Interviewer: The starting design is a nanobody against phosphoribosyl-AMP cyclohydrolase.

Target sequence: MEKKIDEIDFEKAGGIVPVIVQDNNTHEVLTLAYSNRESLELTRKTGLSWFWSRSRSKLWQKGEESGNTQQVKKILVDCDQDALIYLVEPSGPACHTGERNCFHHSLL

Starting binder: QLQLVESGGGLVQAGGSLRLSCTASGSSDFMGWFRQGPGKEREFVAVIEVSDGKTYYVDSVKGRFTISRDNAKNTLYLQMNSLKSEDTAVYYCAAIKIGEKPKMYWGKGTRVTVSS

Structure prediction before any mutation:
Amino acid sequence: MEKKIDEIDFEKAGGIVPVIVQDNNTHEVLTLAYSNRESLELTRKTGLSWFWSRSRSKLWQKGEESGNTQQVKKILVDCDQDALIYLVEPSGPACHTGERNCFHHSLL
Amino acid sequence: QLQLVESGGGLVQAGGSLRLSCTASGSSDFMGWFRQGPGKEREFVAVIEVSDGKTYYVDSVKGRFTISRDNAKNTLYLQMNSLKSEDTAVYYCAAIKIGEKPKMYWGKGTRVTVSS
């Protein structure tokens, strides 16, 4: 069932929703990011991933520094409409540490 | 390949104004500005949707910067008013072609230095 941007519950967490970024081909979870309404709108319109930075309180575009943009093939919405998955074609490391994903250390 | 050529950078006093231009060799669906300050990562500044003129800005420039476009000249502008020292950066023109494989294109940048 297709959802409209206006159906996303941004208000639950103060105007943002979590976004799981996942490789469209391997299904590997690459990172967890956040989106506000503007970044989701830009993502849908451009087909490239845009996010909201909580630490810097600003809109940002993945690949703005490196040129390694991130094509979004599909956007999935959870049942409560308060979380998203971006299925992407990555064009470089997904983590700013240079790793393929941000989940490469274990607790216990 | 879409080519983007920026101009209009320079030295300006704080509180002053400067207008950046970017001429594109072809069409795109979005055009925008990014910047990289000394010792910082490149960051989003503003973008305009070509089809309907909708604009998006980073909060730190809202009310001071205006992005606009001249369709006849295929030229993007950034009017920068009330400049602050933290606006010192290399400003890059960018364009996005959407479609099956969306792609982002970059200019070489133009330097803006805001002196106190």
């Amino acid at each position: 069932m297709e959802k409209k941007i206006d159906e996303i519950d941004f208000e639950k967490a103060g105007g943002i929703v979590p976004v799981i970024v996942q490789d469209n081909n391997t299904h590997e979870v690459l990172t967890l990011a956040y989106s506000n309404r503007e970044s989701l709108e830009l993502t849908r319109k451009t087909g490239l991933s845009w996010f909201w930075s909580r630490s810097r309180s600003k809109l940002w575009q993945k690949g703005e520094e490196s040129g390694n943009t991130q094509q979004v093939k599909k956007i999935l919405v959870d049942c409560d409409q308060d979380a998203l998955i971006y299925l992407v074609e990555p064009s470089g490391p997904a983590c700013h540490t240079g790793e393929r994903n941000c989940f490469h250390h274990s607790l216990l | 390949q879409l080519q983007l050529v920026e101009s209009g950078g320079g030295l300006v006093q704080a509180g002053g104004s400067l207008r950046l231009s970017c001429t594109a060799s072809g069409s795109s669906d979005f055009m925008g500005w990014f910047r990289q300050g000394p010792g910082k990562e490149r960051e989003f500044v503003a973008v305009i949707e070509v089809s309907d003129g909708k604009t998006y800005y980073v909060d730190s420039v809202k009310g001071r910067f205006t992005i606009s476009r001249d369709n006849a000249k295929n030229t993007l502008y950034l009017q920068m008013n009330s400049l602050k020292s933290e606006d010192t950066a290399v400003y890059y023109c960018a364009a996005i072609k959407i479609g099956e494989k969306p792609k982002m294109y970059w200019g070489k940048g133009t330097r803006v230095t805001v002196s106190s």

How does it sit?

Designer: The structures and binding effects, however plausible, are computed rather than measured. Numbering runs sequentially along each chain, not by an antibody scheme.

Binder Y56 lies against target helix residues E38, E41 and L42, hydrogen bonding to E41 and K45. Binder E49 forms a salt bridge with that lysine, and binder F30 covers target K45 and T46. The binder loop carrying I96, I98, P102 and M104 spans target T46, L48, Q61, T69 and Q71, while binder F44 rests on target W50 and L59.

Interviewer: Are the binder mutations V47L, Y56E and I98V together favourable for binding?

Designer: No, they are predicted to be unfavourable. Binder E56 loses the tyrosine's hydrogen bonds and only grazes target E38 and L42. Binder L47 makes little contact, and V98 still meets target T46. Replacing a ring with a negative charge beside target glutamates is a plausible cause, though it isn't isolated.

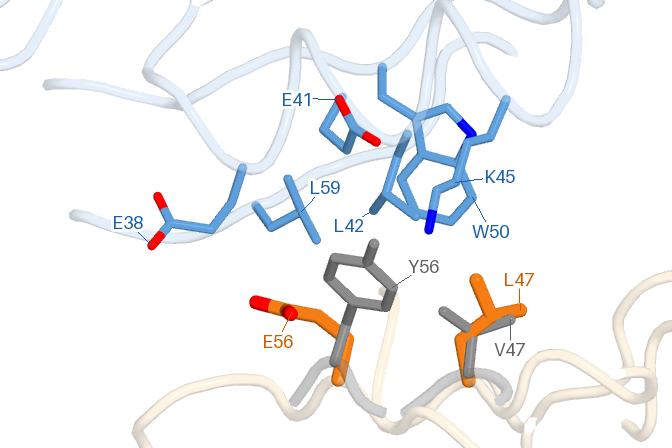
Binder Y56E and V47L near target E38, E41, L42, K45 and W50, with old side chains gray, new ones orange and target residues blue. Only one of the repeated predictions is pictured each time, with dashes for its possible hydrogen bonds; the discussion ignores those that don't recur across predictions.

Interviewer: Is the variant with F30S and Y56I a poorer binder than the baseline, our best design so far?

Designer: Yes, far poorer in the prediction, with no reliable pose. Both rings around target K45 are gone. Serine is much smaller and isoleucine's side chain cannot hydrogen bond, so either could contribute.

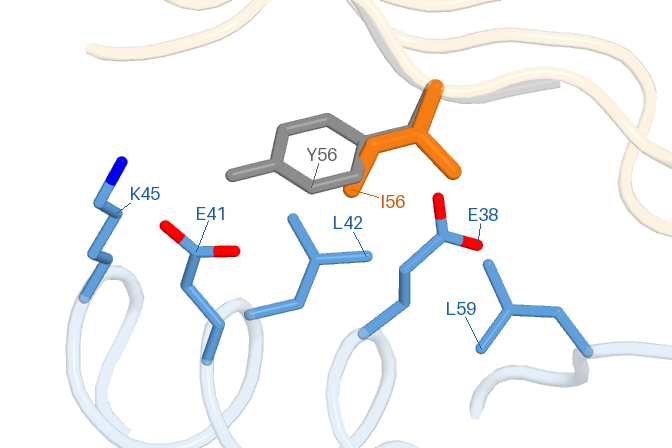
Binder Y56I, overlaid on the baseline pose, near target E38, E41, L42 and K45.

Interviewer: Will the target be bound less tightly after F30Q, Y56F and K101N?

Designer: Yes, much less tightly, as modelled, and the binder's placement becomes uncertain. Phenylalanine keeps the ring but lacks the hydroxyl that bonds to target E41 and K45. Binder F30 loses its ring too, so I can't blame the hydroxyl alone.

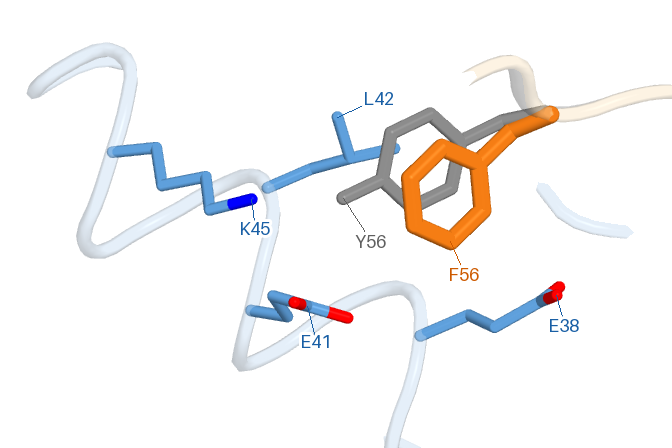
Binder Y56F, overlaid on the baseline pose, near target E38, E41, L42 and K45.

Interviewer: Does the variant with E49D, Y56K and I98L bind more tightly or more loosely than the baseline?

Designer: Far more loosely, by prediction, without a dependable pose. Two partners of target K45 change at once, and the new lysine might repel it.

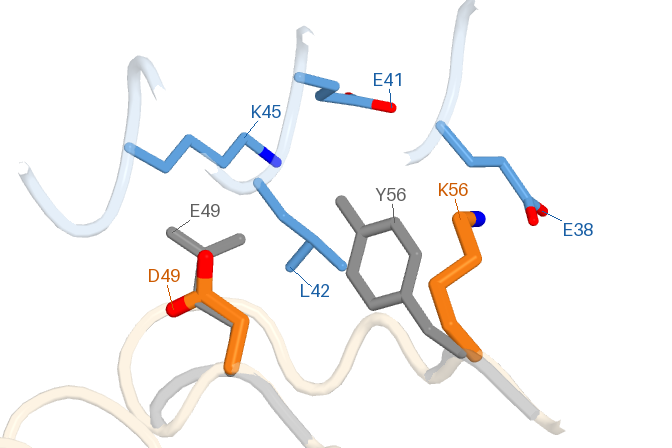
Binder Y56K and E49D, overlaid on the baseline pose, near target E38, E41, L42 and K45.

Interviewer: Is Y56R alone a favourable change?

Designer: No, it is computed to be strongly unfavourable, and no clear pose emerges. Arginine might seem suited to target E38 and E41, but charge apparently cannot replace a ring that fits against the helix while its hydroxyl bonds to both an acid and a lysine.

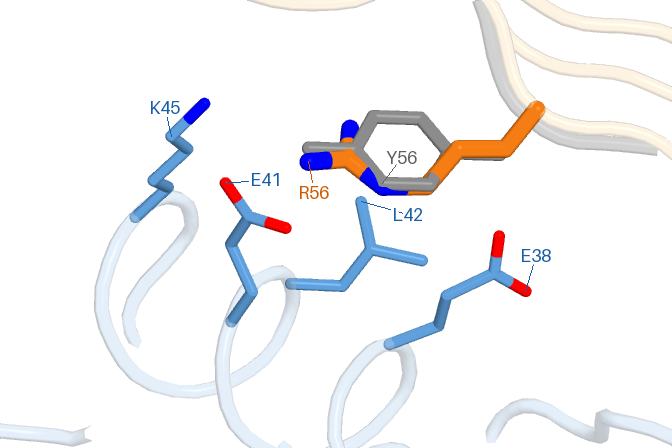
Binder Y56R, overlaid on the baseline pose, near target E38, E41, L42 and K45.

Interviewer: Is the D52Y variant a poorer binder than the baseline?

Designer: No, it is predicted to be equivalent. The aspartate only brushes target K45, and the tyrosine finds no lasting contact, so its extra surface seems unused. The starting design remains the baseline.

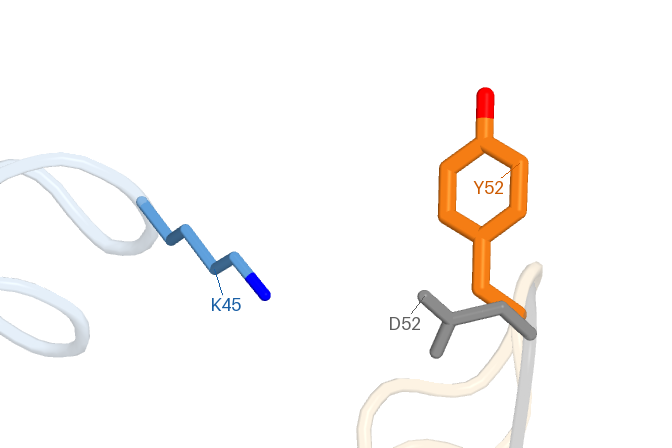
Binder D52Y with target K45.

Interviewer: Will the target be bound less tightly after I96L and I98V?

Designer: No, tighter binding is predicted, and both carry forward. Binder L96 still sits on target T46 and L48, and V98 on T46. Binder M104 gains target L48 but leaves Q61, while binder F34 and R42 lose some packing. The reshaped hydrophobic pair may seat the loop better, but the contacts don't clearly explain the gain.

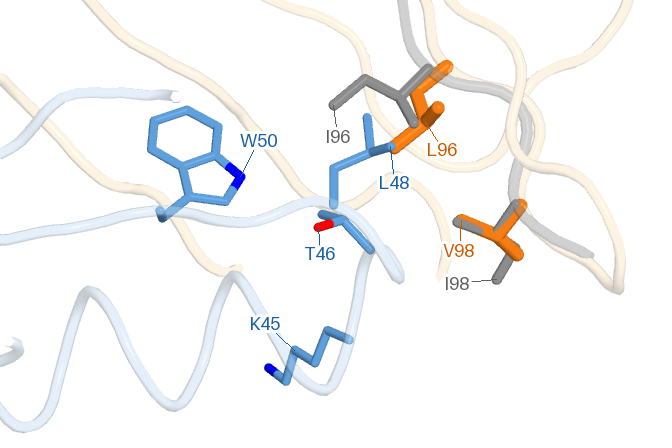
Binder I96L and I98V with target K45, T46, L48 and W50.

Interviewer: With K54H and E100V, is binding tighter or looser than the new baseline's?

Designer: Looser, as modelled. Binder H54 loses a faint contact with target E41, while V100 keeps the backbone hydrogen bond to target Q71. Binder R42 trades a hydrogen bond to target E64's backbone for packing. Those polar losses may matter, but neither mutation can be singled out.

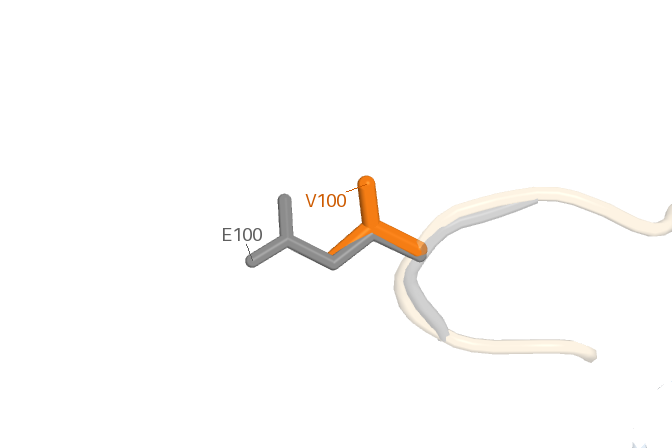
Binder E100V, with no target residue close enough to be drawn.

Interviewer: Are E49R, L96I and E100K favourable together?

Designer: No, the prediction is strongly unfavourable, with no trustworthy pose. I suspect E49R, which puts a positive charge where glutamate pairs with target K45, though the other mutations could contribute.

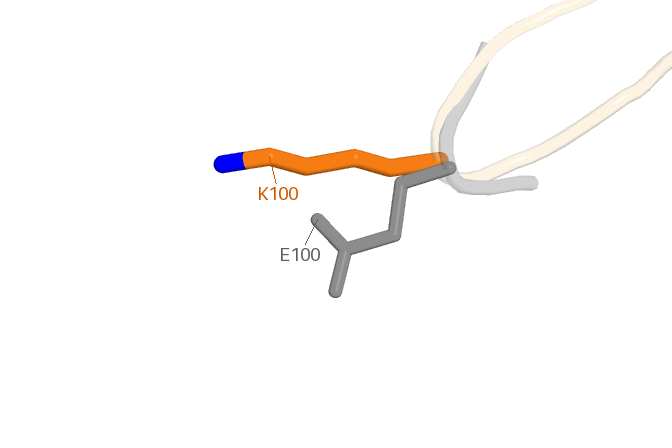
Binder E100K, overlaid on the baseline pose, with no target residue near enough to be drawn.

Interviewer: Is the M104Q variant a poorer binder than the baseline?

Designer: No, it is a better binder by prediction, and becomes the baseline. Methionine leans on target L48, whereas glutamine hydrogen bonds to target Q61 and lies against T69. An amide of similar length probably suits these polar neighbours better. Binder F34 also regains target Q61, and binder V47 settles against target L42.

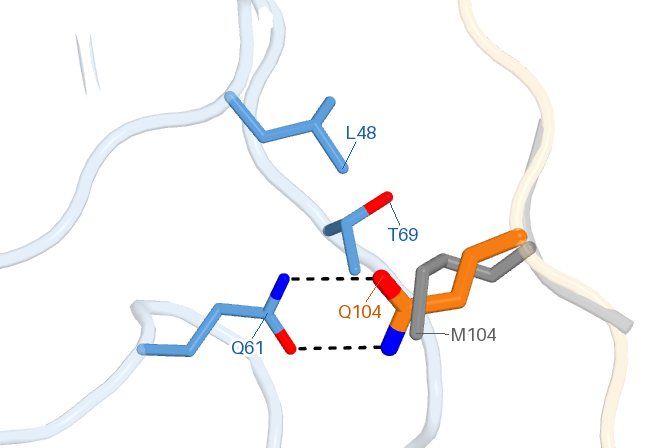
Binder M104Q with target L48, Q61 and T69.

Interviewer: Will the target be bound less tightly after F30L?

Designer: Yes, far weaker binding is expected, and the pose is unresolved. Leucine is still hydrophobic, so the patch at target K45 and T46 seems to need phenylalanine's broad, flat face.

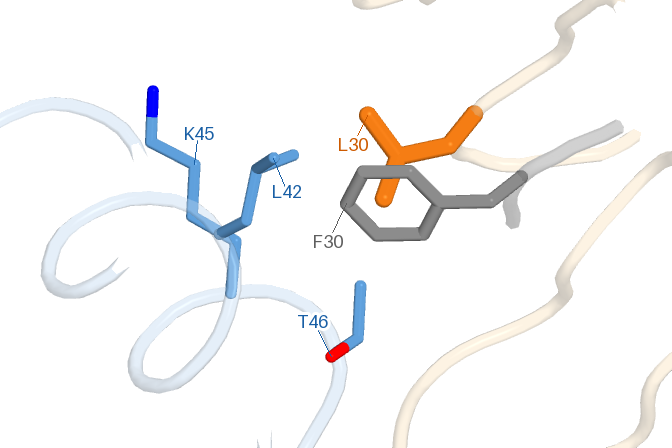
Binder F30L with target L42, K45 and T46.

Interviewer: Does the variant with S51G, E100R and K101N bind more tightly or more loosely?

Designer: Neither; it is predicted to bind about as well, so the baseline stays. Binder position 51 has no stable contact either way, and N101 only skims target Q71 and K73. Binder R100 keeps the hydrogen bond to Q71, a backbone interaction, which may explain why reversing the charge is tolerated.

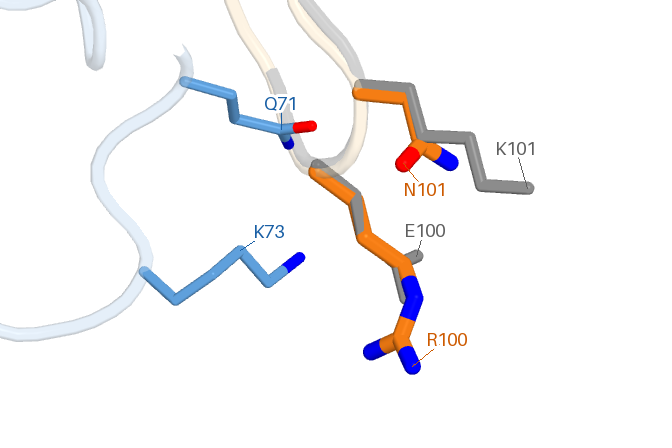
Binder E100R and K101N with target Q71 and K73.

Interviewer: Is F30I with P102R a favourable change?

Designer: No, it is modelled as highly unfavourable, and the binder can't be placed reliably. It gives up the ring at 30 and the proline nestled against target G47, L48 and Q71. Given F30L, losing the ring could suffice, so proline's importance remains open.

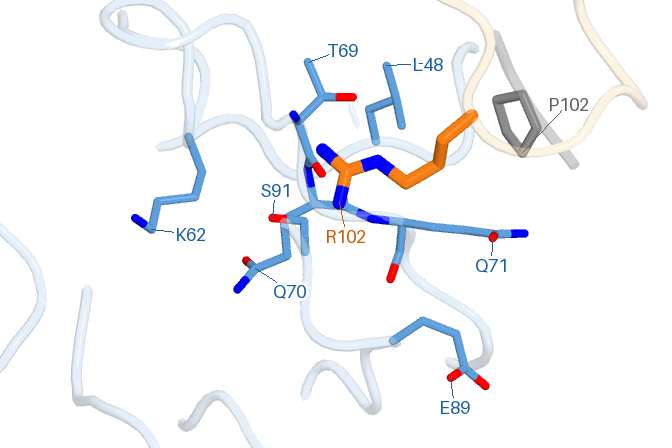
Binder P102R, overlaid on the baseline pose, near target L48, T69 and Q71.

Interviewer: Is the variant with E49D and S51G a poorer binder than the baseline?

Designer: No, it is computed to be equivalent, and isn't kept. The shorter D49 stops packing against target K45 but retains the salt bridge, and binder D52 gains one to the same lysine. That may offset the lost packing, including binder P102's against target G47.

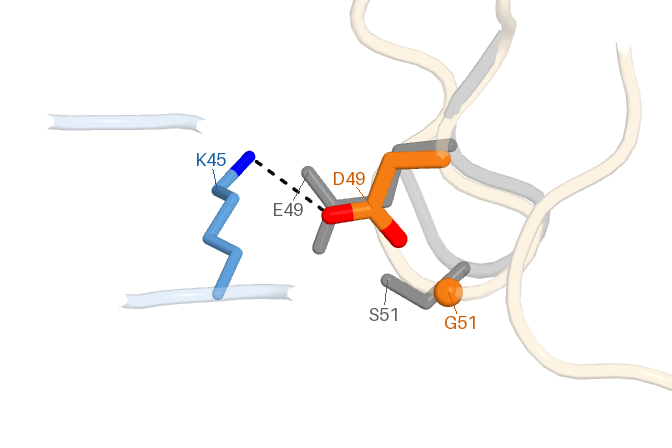
Binder E49D and S51G with target K45.

Interviewer: Will the target be bound less tightly after Y56K alone?

Designer: Yes, much less tightly in the prediction, with no settled pose. As with arginine, a flexible positive side chain seems unable to reproduce tyrosine's fit against target E38 and L42 or its bonds to E41 and K45.

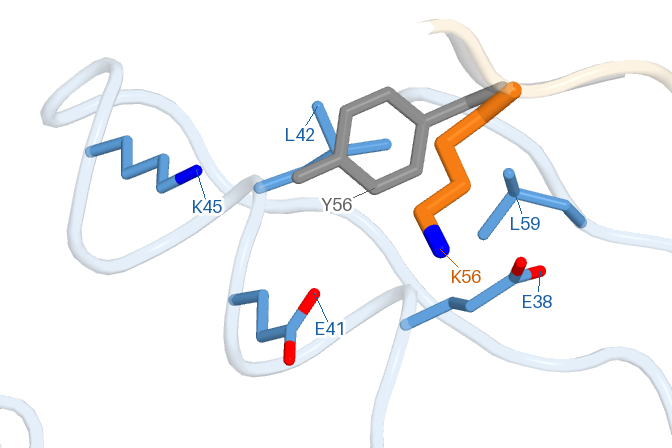
Binder Y56K, overlaid on the baseline pose, near target E38, E41, L42 and K45.

Interviewer: Does E49D alone make binding tighter or looser?

Designer: Neither; predicted binding is about the same, and the baseline stands. Again packing against target K45 is lost while binder D49 and D52 both pair with it. Charge appears to matter more than length here, which points to Y56K as the likelier problem in their earlier combination.

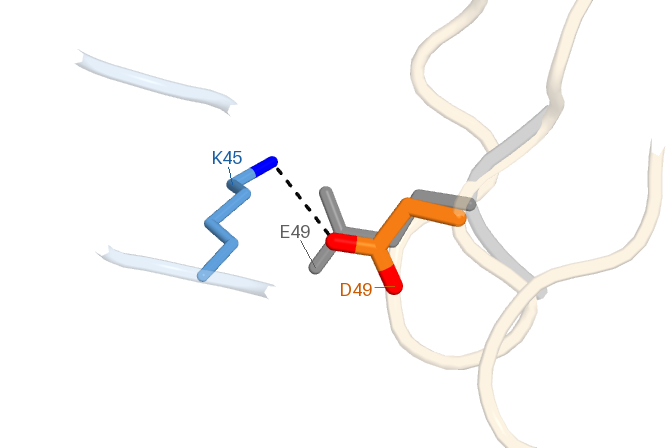
Binder E49D with target K45.

Interviewer: Are L96I, E100R and K101V favourable together?

Designer: Yes, they are predicted to be favourable, and all carry forward. Binder I96 meets target T46 and L48 as leucine does. Binder R100 loses the backbone hydrogen bond to target Q71, and V101, like the lysine, hardly reaches Q71. These contacts don't explain the gain, and no single mutation earns the credit.

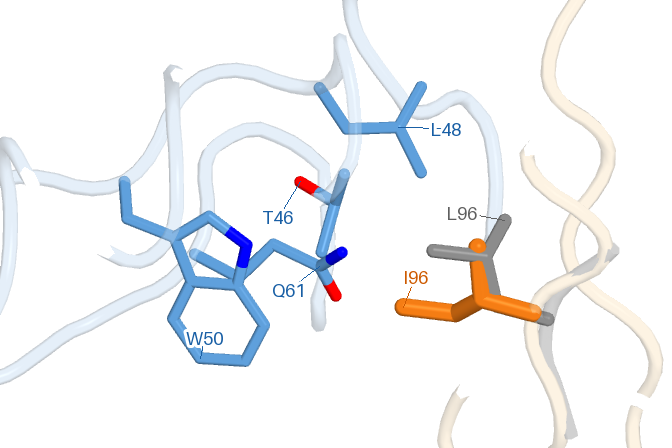
Binder L96I with target T46, L48, W50 and Q61.

Interviewer: Which design is best overall?

Designer: That one, with predicted binding far better than the start's. It carries I98V, E100R, K101V and M104Q, with position 96 back to isoleucine.

Final binder: QLQLVESGGGLVQAGGSLRLSCTASGSSDFMGWFRQGPGKEREFVAVIEVSDGKTYYVDSVKGRFTISRDNAKNTLYLQMNSLKSEDTAVYYCAAIKVGRVPKQYWGKGTRVTVSS

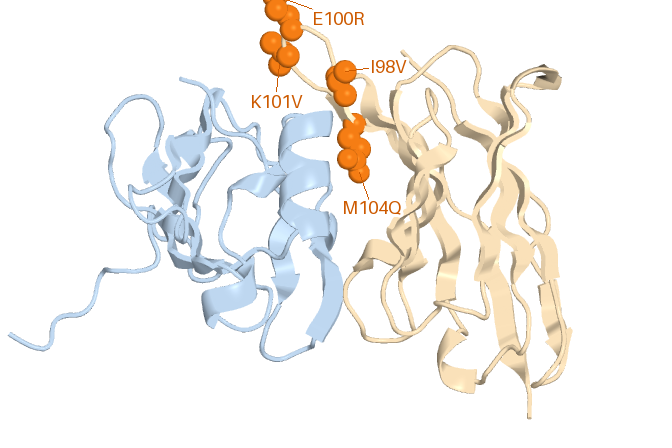
The whole final complex, with the target pale blue, the binder pale orange and side chains that differ from the start as orange spheres.

Interviewer: What does this target want from a binder?

Designer: Around target K45, the predictions favour binder phenylalanine at 30, tyrosine at 56 and an acid at 49, either glutamate or aspartate. They favour branched hydrophobic side chains at binder 96 and 98, over the target's T46 and L48 patch, and glutamine at 104 to hydrogen bond with target Q61, the only gain traced to a single mutation.

Binder F44 on target W50 and L59, binder F34 on target Q61 and E64, binder E43 paired with target K58, and binder P102 on target L48 also carry the modelled interface, though none is tested alone. Binder 51, 52, 100 and 101 appear more tolerant, depending on the accompanying mutations.

The predictions argue against replacing binder F30 or Y56, even with a hydrophobic substitute at 30 or a seemingly complementary charge at 56, and, less certainly, against a positive charge at 49 facing target K45.